Designing a minibinder against NinB

The target was the NinB protein from Burkholderiales: MTTGITITLHNPVQAYKEIKEVVWPWAKAMLMAEHRLTLTVKPAKRTQEHSARLHAMLGWISKNIEWAGSKRDIETWKRLLVASWCRAIGEPVGYLPALDGHGIDIVFRRTSELTGREMAELIEFVFSWAAQQGYEIPEVQRIDGQMVETTRAPKREEVAA

The starting binder had 63 residues: MSLEFELDSEPMLQIFQEILEKFKRKNGDDSDADDGEITLDEEEFEAFLEEFEARYAEMRRRS

Here is the predicted structure of the unmutated complex.
């Protein structure tokens, strides 16, 4: 099967290495065979690293924070926080009559529809929200291909005693 | 054949988009059908990467 390749570029140092060691040798071989190369440059809609970070944060929140009198599962927290983020940035949040006639359903963007930048902004929103509640969420980062929990430096509180 | 760069960094995305638009102007291609896409031969692609290397070297000196 003839296919192209997709390379995710995170920073200039990694990009330089990937291009020199992977992209150029591949492209040179392909151009000898096919004459022309189609290059596409686009933002990452969502990365696995962003999704893993958000999931880990929601997992921690579901274990450690109560809302409306009880702990909630990860999916409930995701909906609560994504809806709150949407309202904070001015994105649409719909309030629709439920199809069974009993109550209101809330509709908004799915995380699968977010760019990598929007996912990063959502992650920062979640950190900020938790800090406002008096909590410090452990940070999870990818190091050498493994997800590693790190302690994030405490953010300055917005309101002192 | 296709090569796709997914940029997980807004500064990097901007750099590559600027280079791509520069090469579109050189080729006289004003079509918007490619939405951040360009077709290059070997010499053009090498020149594209050399432009990136120049931008990378400049960024390193500023850091």
């Amino acid at each position: 099967m003839t296919t192209g390749i997709t390379i995710t570029l995170h920073n200039p140092v990694q990009a330089y290495k990937e291009i020199k060691e992977v992209v150029w040798p591949w492209a040179k071989a392909m151009l000898m065979a096919e004459h022309r190369l189609t290059l596409t440059v686009k933002p990452a809609k969502r990365t696995q690293e962003h999704s893993a970070r958000l999931h880990a944060m929601l997992g921690w929140i579901s274990k450690n924070i109560e809302w409306a009198g009880s702990k909630r599962d990860i999916e409930t927290w995701k909906r609560l926080l994504v809806a709150s983020w949407c309202r904070a940035i001015g994105e649409p949040v719909g309030y629709l009559p439920a199809l069974d006639g009993h109550g209101i359903d809330i509709v908004f963007r799915r995380t699968s529809e977010l760019t990598g930048r929007e996912m990063a902004e959502l992650i920062e929103f979640v950190f900020s929200w938790a800090a406002q509640q008096g909590y410090e969420i452990p940070e999870v980062q990818r190091i050498d291909g493994q997800m590693v929990e790190t302690t994030r430096a405490p953010k300055r509180e917005e309101v002192a005693a | 054949m296709s090569l796709e760069f997914e940029l997980d960094s807004e500064p990097m995305l901007q750099i590559f988009q600027e280079i791509l638009e520069k090469f579109k102007r050189k080729n006289g291609d004003d079509s918007d059908a490619d939405d951040g896409e360009i077709t290059l031969d070997e010499e053009e692609f090498e020149a594209f990467l050399e432009e990136f290397e120049a931008r990378y070297a400049e960024m390193r000196r500023r850091s």

All structures and outcomes below were predicted by a model, and none has been tested in the lab.

The first variant changed the binder by M1->A + S9->H + D41->T. M1 had rested against the target's W26, M30, E34 and L37, while S9 and D41 only grazed the target. The set was predicted to be helpful and became the baseline. Binder A1 kept W26 and M30 and added a backbone hydrogen bond to target R36, and H9 reached target N11 and P12. Either could have contributed.

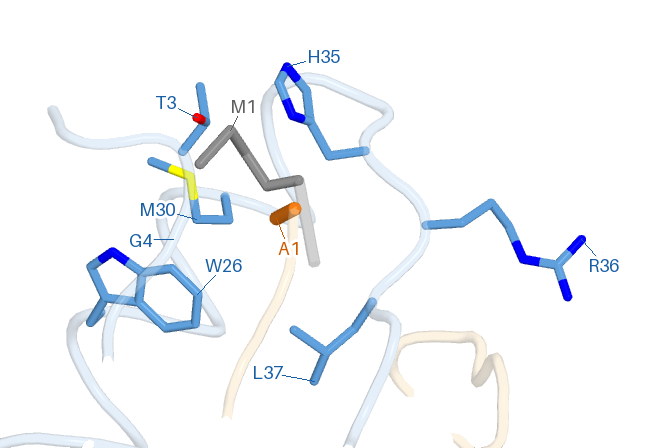
M1->A near target W26, M30 and R36, with the old side chain gray, the new one orange and the target's residues blue. Throughout, dashed lines are the polar contacts of just the one model drawn; a bond that most other predictions lack is treated as absent in the text.

Next came L3->R + F16->A + E37->L + E42->L. L3 had sat among the target's I5, V23, W26, L37 and L39, F16 against its L9 and V41, and the glutamates against its T38 and L31. This was far inferior by the score, and the model could not place the binder reliably. A charge in a greasy pocket and the loss of an aromatic ring were both plausible causes.

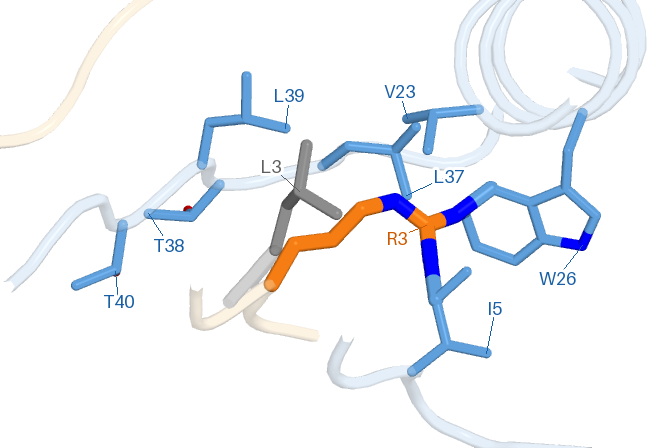
L3->R among target I5, V23, W26, L37 and L39.

In S2->H + F5->L + M12->I + G36->N, F5 had touched the target's I7, L9, I19, V23 and L39, and M12 its L9, N11, P12 and A15. S2 and G36 had bonded through their backbones. The changes were predicted to be harmless, with no gain, and the baseline stayed. Binder L5 and I12 covered less surface, which a new hydrogen bond from H2 to target T40 may have offset.

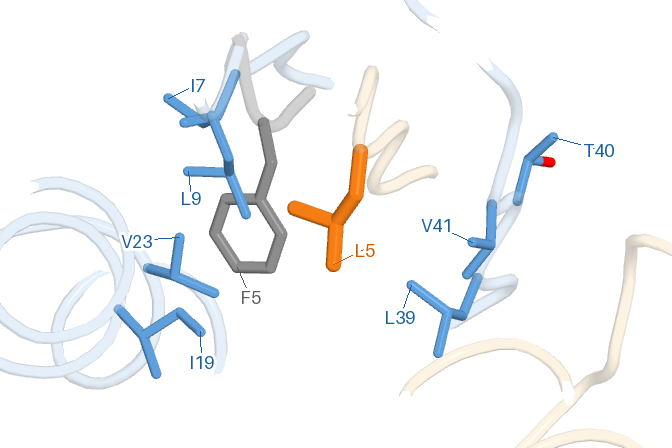
F5->L beside target L9, V23 and L39.

The variant E4->T + L7->V + T39->E replaced a salt bridge to target K42, a contact with target L9 and a hydrogen bond to target T38, respectively. It scored about level with the baseline and was not kept. Binder T4 and V7 preserved the backbone bonds, and E39 formed a salt bridge with target R36, perhaps making up for the lost one.

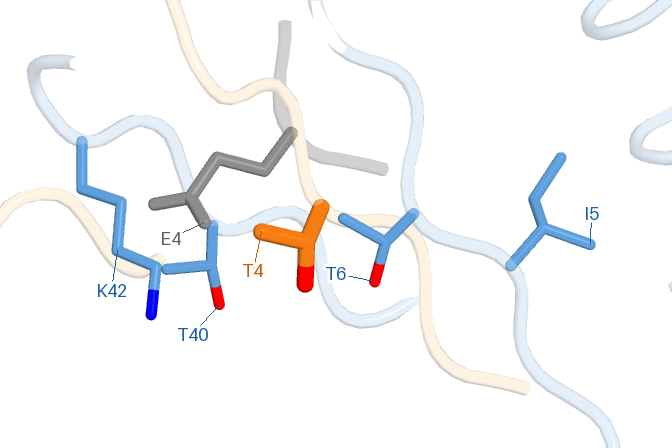
E4->T beside target T6, T40 and K42.

Then came E4->S + M12->W + D34->Y + E46->M. E4 had lain across the target's T6, T40 and K42, M12 by its P12 and A15, and E46 on its W24, while D34 had no lasting contact. The combination was predicted to be very harmful. Of their side-chain partners, binder S4 kept only T6 and W12 only A15, suggesting that one was too small and the other fitted poorly.

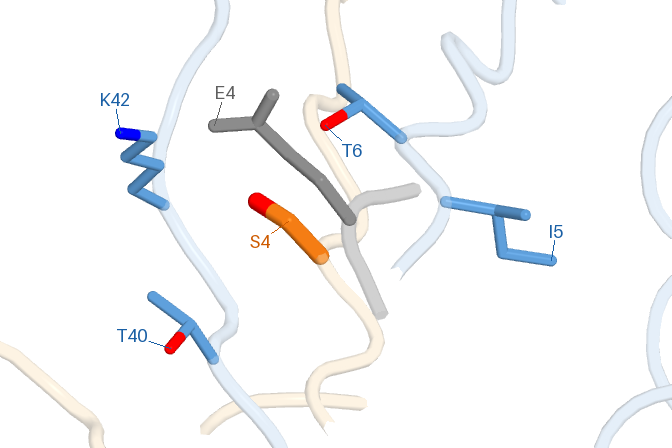
E4->S beside target T6, T40 and K42.

In A1->S + E42->Y + M59->F + S63->Q, A1 had touched the target's W26 and M30, E42 its L31 and M59 its P12. S63 had no steady partner. This variant was superior by the score and became the baseline. Binder S1 hydrogen-bonded to target E34, and Y42 spread over target W24, K28 and L31, a largely nonpolar surface suited to a ring. These seemed the likeliest contributors, since F59 and Q63 held no contact.

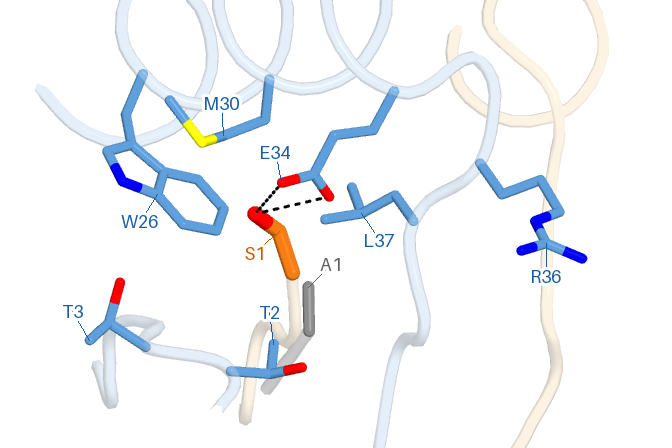
A1->S near target W26, M30 and E34.

The variant S1->L + E4->K + G36->K + Y42->G altered the binder residues facing target E34, K42, V41 and W24, respectively. The changes were predicted to do severe harm. Binder L1 gained nonpolar contacts but lost the bonds to E34, K4 put a positive charge beside target K42, and G42 left its patch almost bare. Glycine may also have loosened the binder's helix.

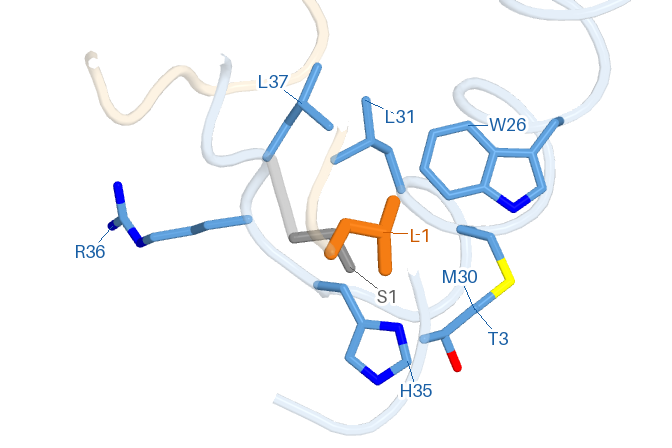
S1->L near target W26, M30, L31 and L37.

Next was F5->H + E6->K + E37->Q + E46->D. F5 had faced the target's L9, I19, V23 and L39, E6 had hydrogen-bonded to its T8 and lain against its K42, and E37 and E46 had touched its T38 and W24. By the score this was far inferior, with no dependable binding arrangement. Polar histidine probably suited the hydrophobic site poorly, and lysine may have repelled target K42.

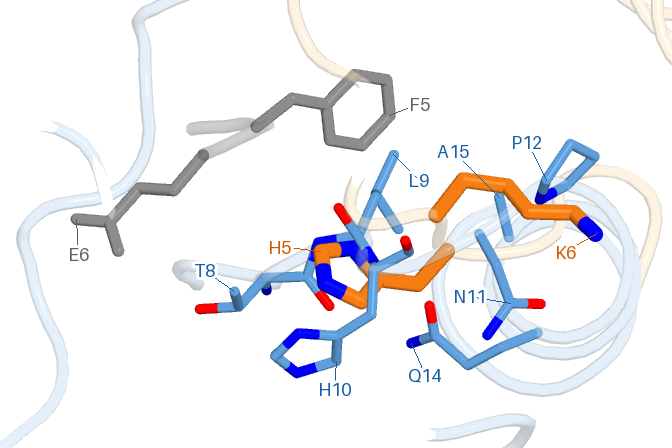
F5->H + E6->K laid onto the baseline's pose, with target T8, L9, H10 and N11.

In S2->G + L7->I + I38->F, all the old residues had paired their backbones with target strands, and L7 had also touched target L9. The set was predicted to be harmful. The pairing survived and binder I7 added target V41, but S1 lost target W26 and E34. A flexible glycine next door may have loosened that end of the strand.

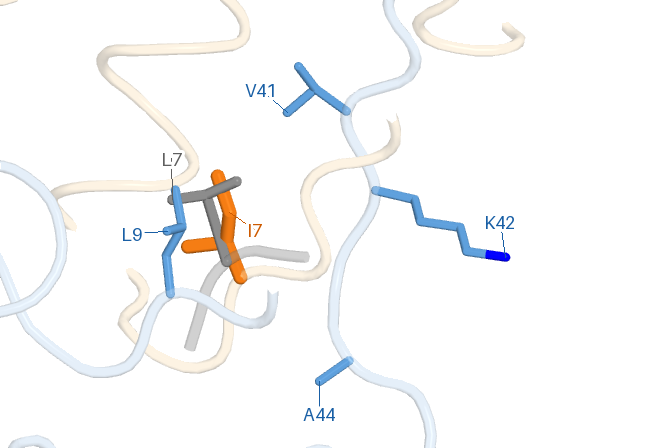
L7->I beside target L9, V41 and K42.

The variant L7->M + D8->F + M12->V + G36->I replaced binder residues touching target L9, A44, P12 and V41, respectively. It proved far inferior by the score. Binder F8 reached target T8, H10, H50 and A120, but E6 lost target T8 and V12 kept only P12. Those losses may have mattered, though the contacts did not fully explain so large a drop.

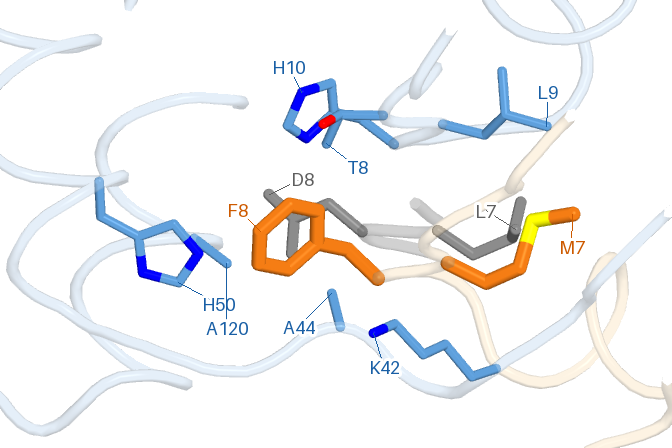
D8->F + L7->M near target T8, L9, H10 and H50.

In S1->H + L13->R + L40->H, S1 had bonded to the target's E34, L13 had leaned on its K42 and P43, and L40 on its L39. The prediction was of serious harm, and the binder's position became uncertain. Arginine near target K42 could have been repelled, and replacing both leucines could have weakened the binder's own core.

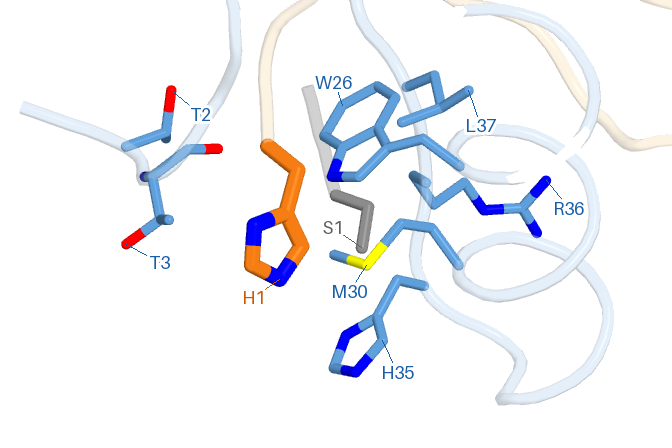
S1->H near target W26, M30 and L37.

Another variant was S1->H + E10->Q + T39->M. S1 had hydrogen-bonded to target E34 and T39 to target T38, while E10 had no regular partner. It was inferior by the score. Binder H1 turned to target T3, Q10 touched target E113, and M39 stayed on target R36. The new contacts apparently did not repay the lost hydrogen bonds.

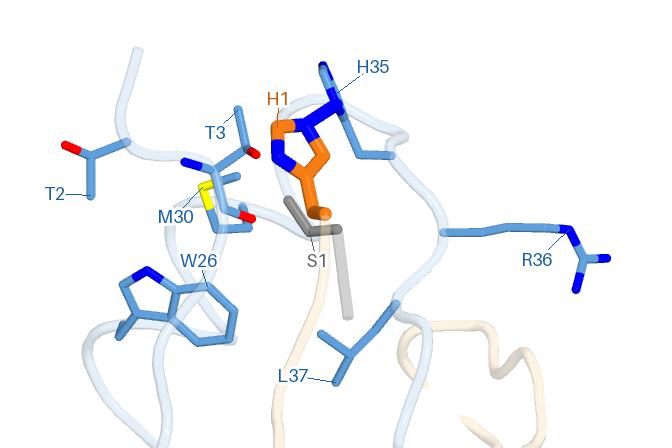
S1->H near target T3, W26 and M30.

Then came L3->V + E4->V + L40->I + F45->W. L3 had reached the target's I5, E4 its K42 and L40 its L39, and F45 had covered its W24, A27, L31 and L37. These changes were predicted to be harmful. Binder W45 added target V23 and L39, but V3 fell short of I5, V4 gave up the salt bridge, and S1 lost target E34. Together those losses probably outweighed the larger ring.

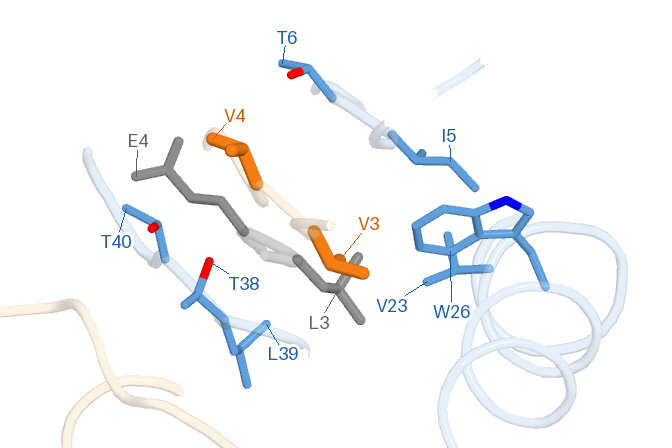
L3->V + E4->V with target I5, T6, W26 and L39.

In S1->D + I38->N + L49->I, S1 had bonded to the target's E34, I38 had paired with its L39, and L49 had touched its I19 and W24. The score put this variant far below the baseline. Binder N38 and I49 kept their partners, but D1 set a negative charge beside target E34. Repulsion was a likely factor, perhaps along with a polar asparagine unsettling the binder's core.

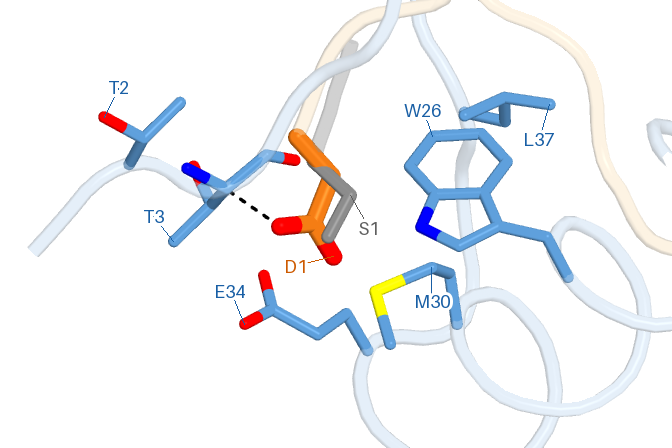
S1->D near target M30 and E34.

The variant L3->Q + T39->S + F45->M + L49->P replaced L3 in the pocket by target W26, T39 by target T38, and F45 and L49 against target W24. It was predicted to be very harmful and yielded no trustworthy complex. Proline probably disrupted the binder's second helix, and glutamine was a polar occupant for a nonpolar pocket.

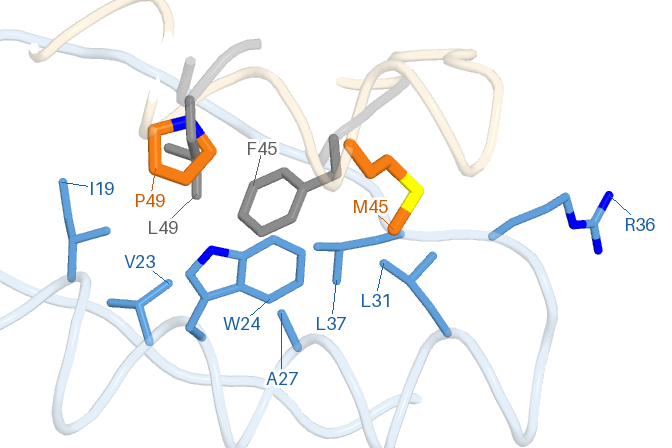
F45->M + L49->P laid onto the baseline's pose, with target I19, W24 and L31.

Next was F5->H + E6->A + D8->E + E37->A. F5 had lain against target V23 and L39, and the acidic residues against target T8, A44 and T38, respectively. The result was far inferior by the score, without a reliable placement. Both variants with histidine at binder position 5 had now ended this way, although both also changed E6 and E37, so the cause was not isolated.

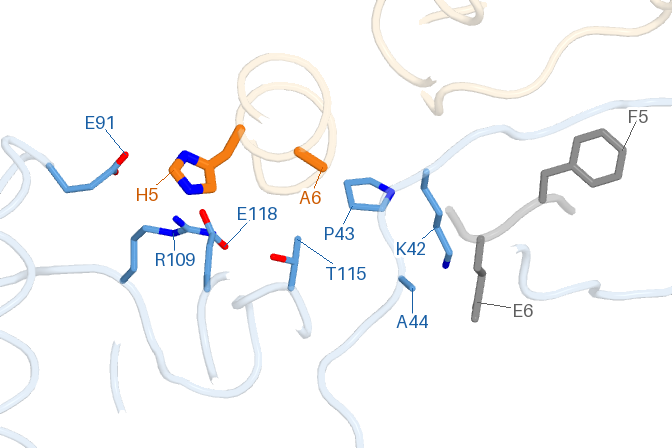
F5->H + E6->A laid onto the baseline's pose, with target K42, P43 and A44.

In F5->L + H9->D + M12->I, F5 had touched the target's L9, I19, V23 and L39, and H9 and M12 had shared its N11 and P12. The set was predicted to be harmful. Binder L5 packed only on L39 and I12 only on P12, while D9 kept its partners. The same leucine and isoleucine had been tolerated alongside H2, so its absence or the new aspartate may have made the difference.

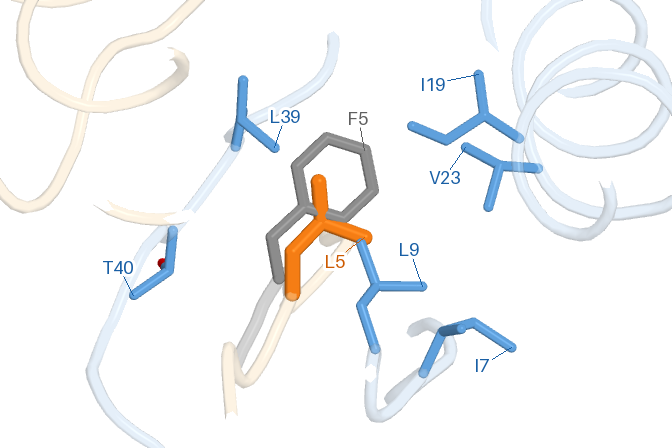
F5->L with target I19, V23 and L39.

The variant S2->H + F5->L + E37->T + F45->M changed a backbone partner of target I5, a ring against target V23 and L39, a contact with target T38, and a ring against target W24 and L31. It was superior by the score and became the baseline. Binder H2 and T37 both hydrogen-bonded to target T40, L5 held V23 and L39, and M45 reached L39 while keeping W24, L31 and L37. The bonds to T40 were a plausible source of the gain, though no change was tested alone.

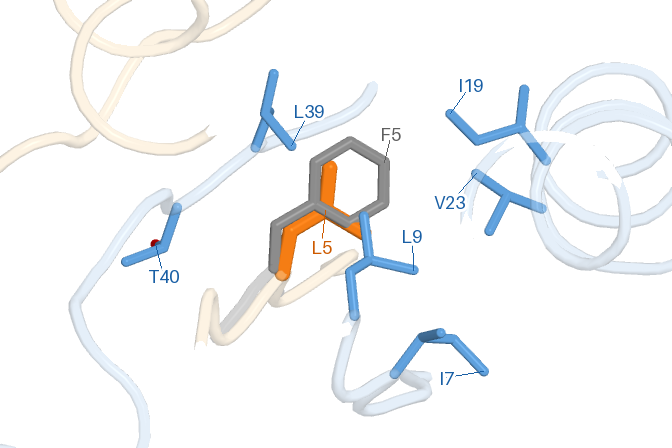
F5->L beside target V23, L39 and T40.

In L7->V + D8->E + Q17->L, L7 had touched the target's L9 and D8 its A44, while Q17 had only brushed its V41. The changes were predicted to be harmless but no improvement, and were not kept. Binder E8 bonded to target H10 and R46, L17 met V41, and V7 lost L9. Gains and losses may have cancelled.

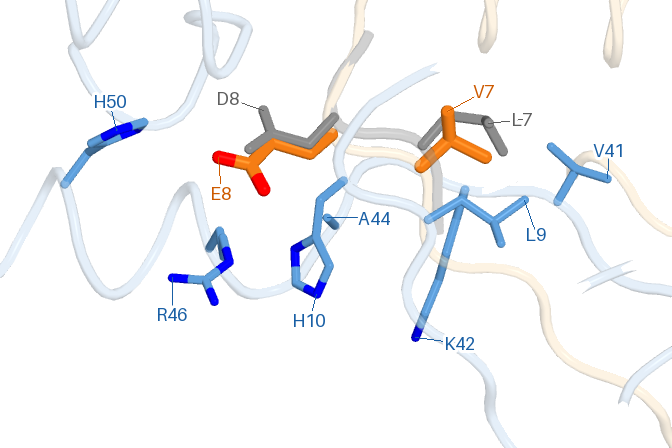
D8->E + L7->V near target L9, H10 and R46.

The best design was therefore the one completed by S2->H + F5->L + E37->T + F45->M. It was far superior to the start by the score, with a confidently predicted interface: SHLELELDHEPMLQIFQEILEKFKRKNGDDSDADDGTITLTYEEMEAFLEEFEARYAEFRRRQ

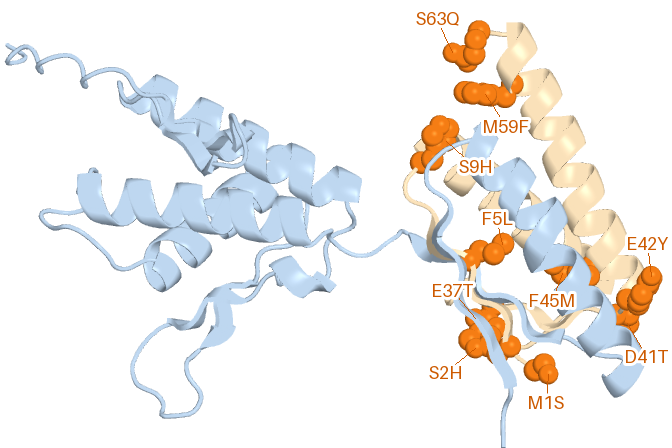
The final complex, with the target pale blue, the binder pale orange and side chains that differ from the start as orange spheres.

The predictions favored a binder whose first strand, around positions 2 to 7, paired with target strands on both sides, at I5 to L9 and T38 to A44. A second strand, around 36 to 40, paired with target L37 to V41. Nonpolar side chains filled in around them: leucine at binder position 3 by target W26, leucine or phenylalanine at 5 by V23 and L39, and M12 and F16 by L9. From the binder's second helix, Y42, M45 and L49 covered the target's W24 and its neighbors.

At the edges, the predictions favored serine at binder position 1 for target E34, and histidine at 2 with threonine at 37 for target T40. Glutamate at 4 paired with target K42, though threonine was tolerated, and glutamate at 6 bonded to target T8. The features to avoid, each seen only alongside other changes, were polar residues at binder positions 3 and 5, like charges beside target E34 or K42, and glycine or proline in the binder's second helix. Extra contacts alone did not reliably improve predicted binding.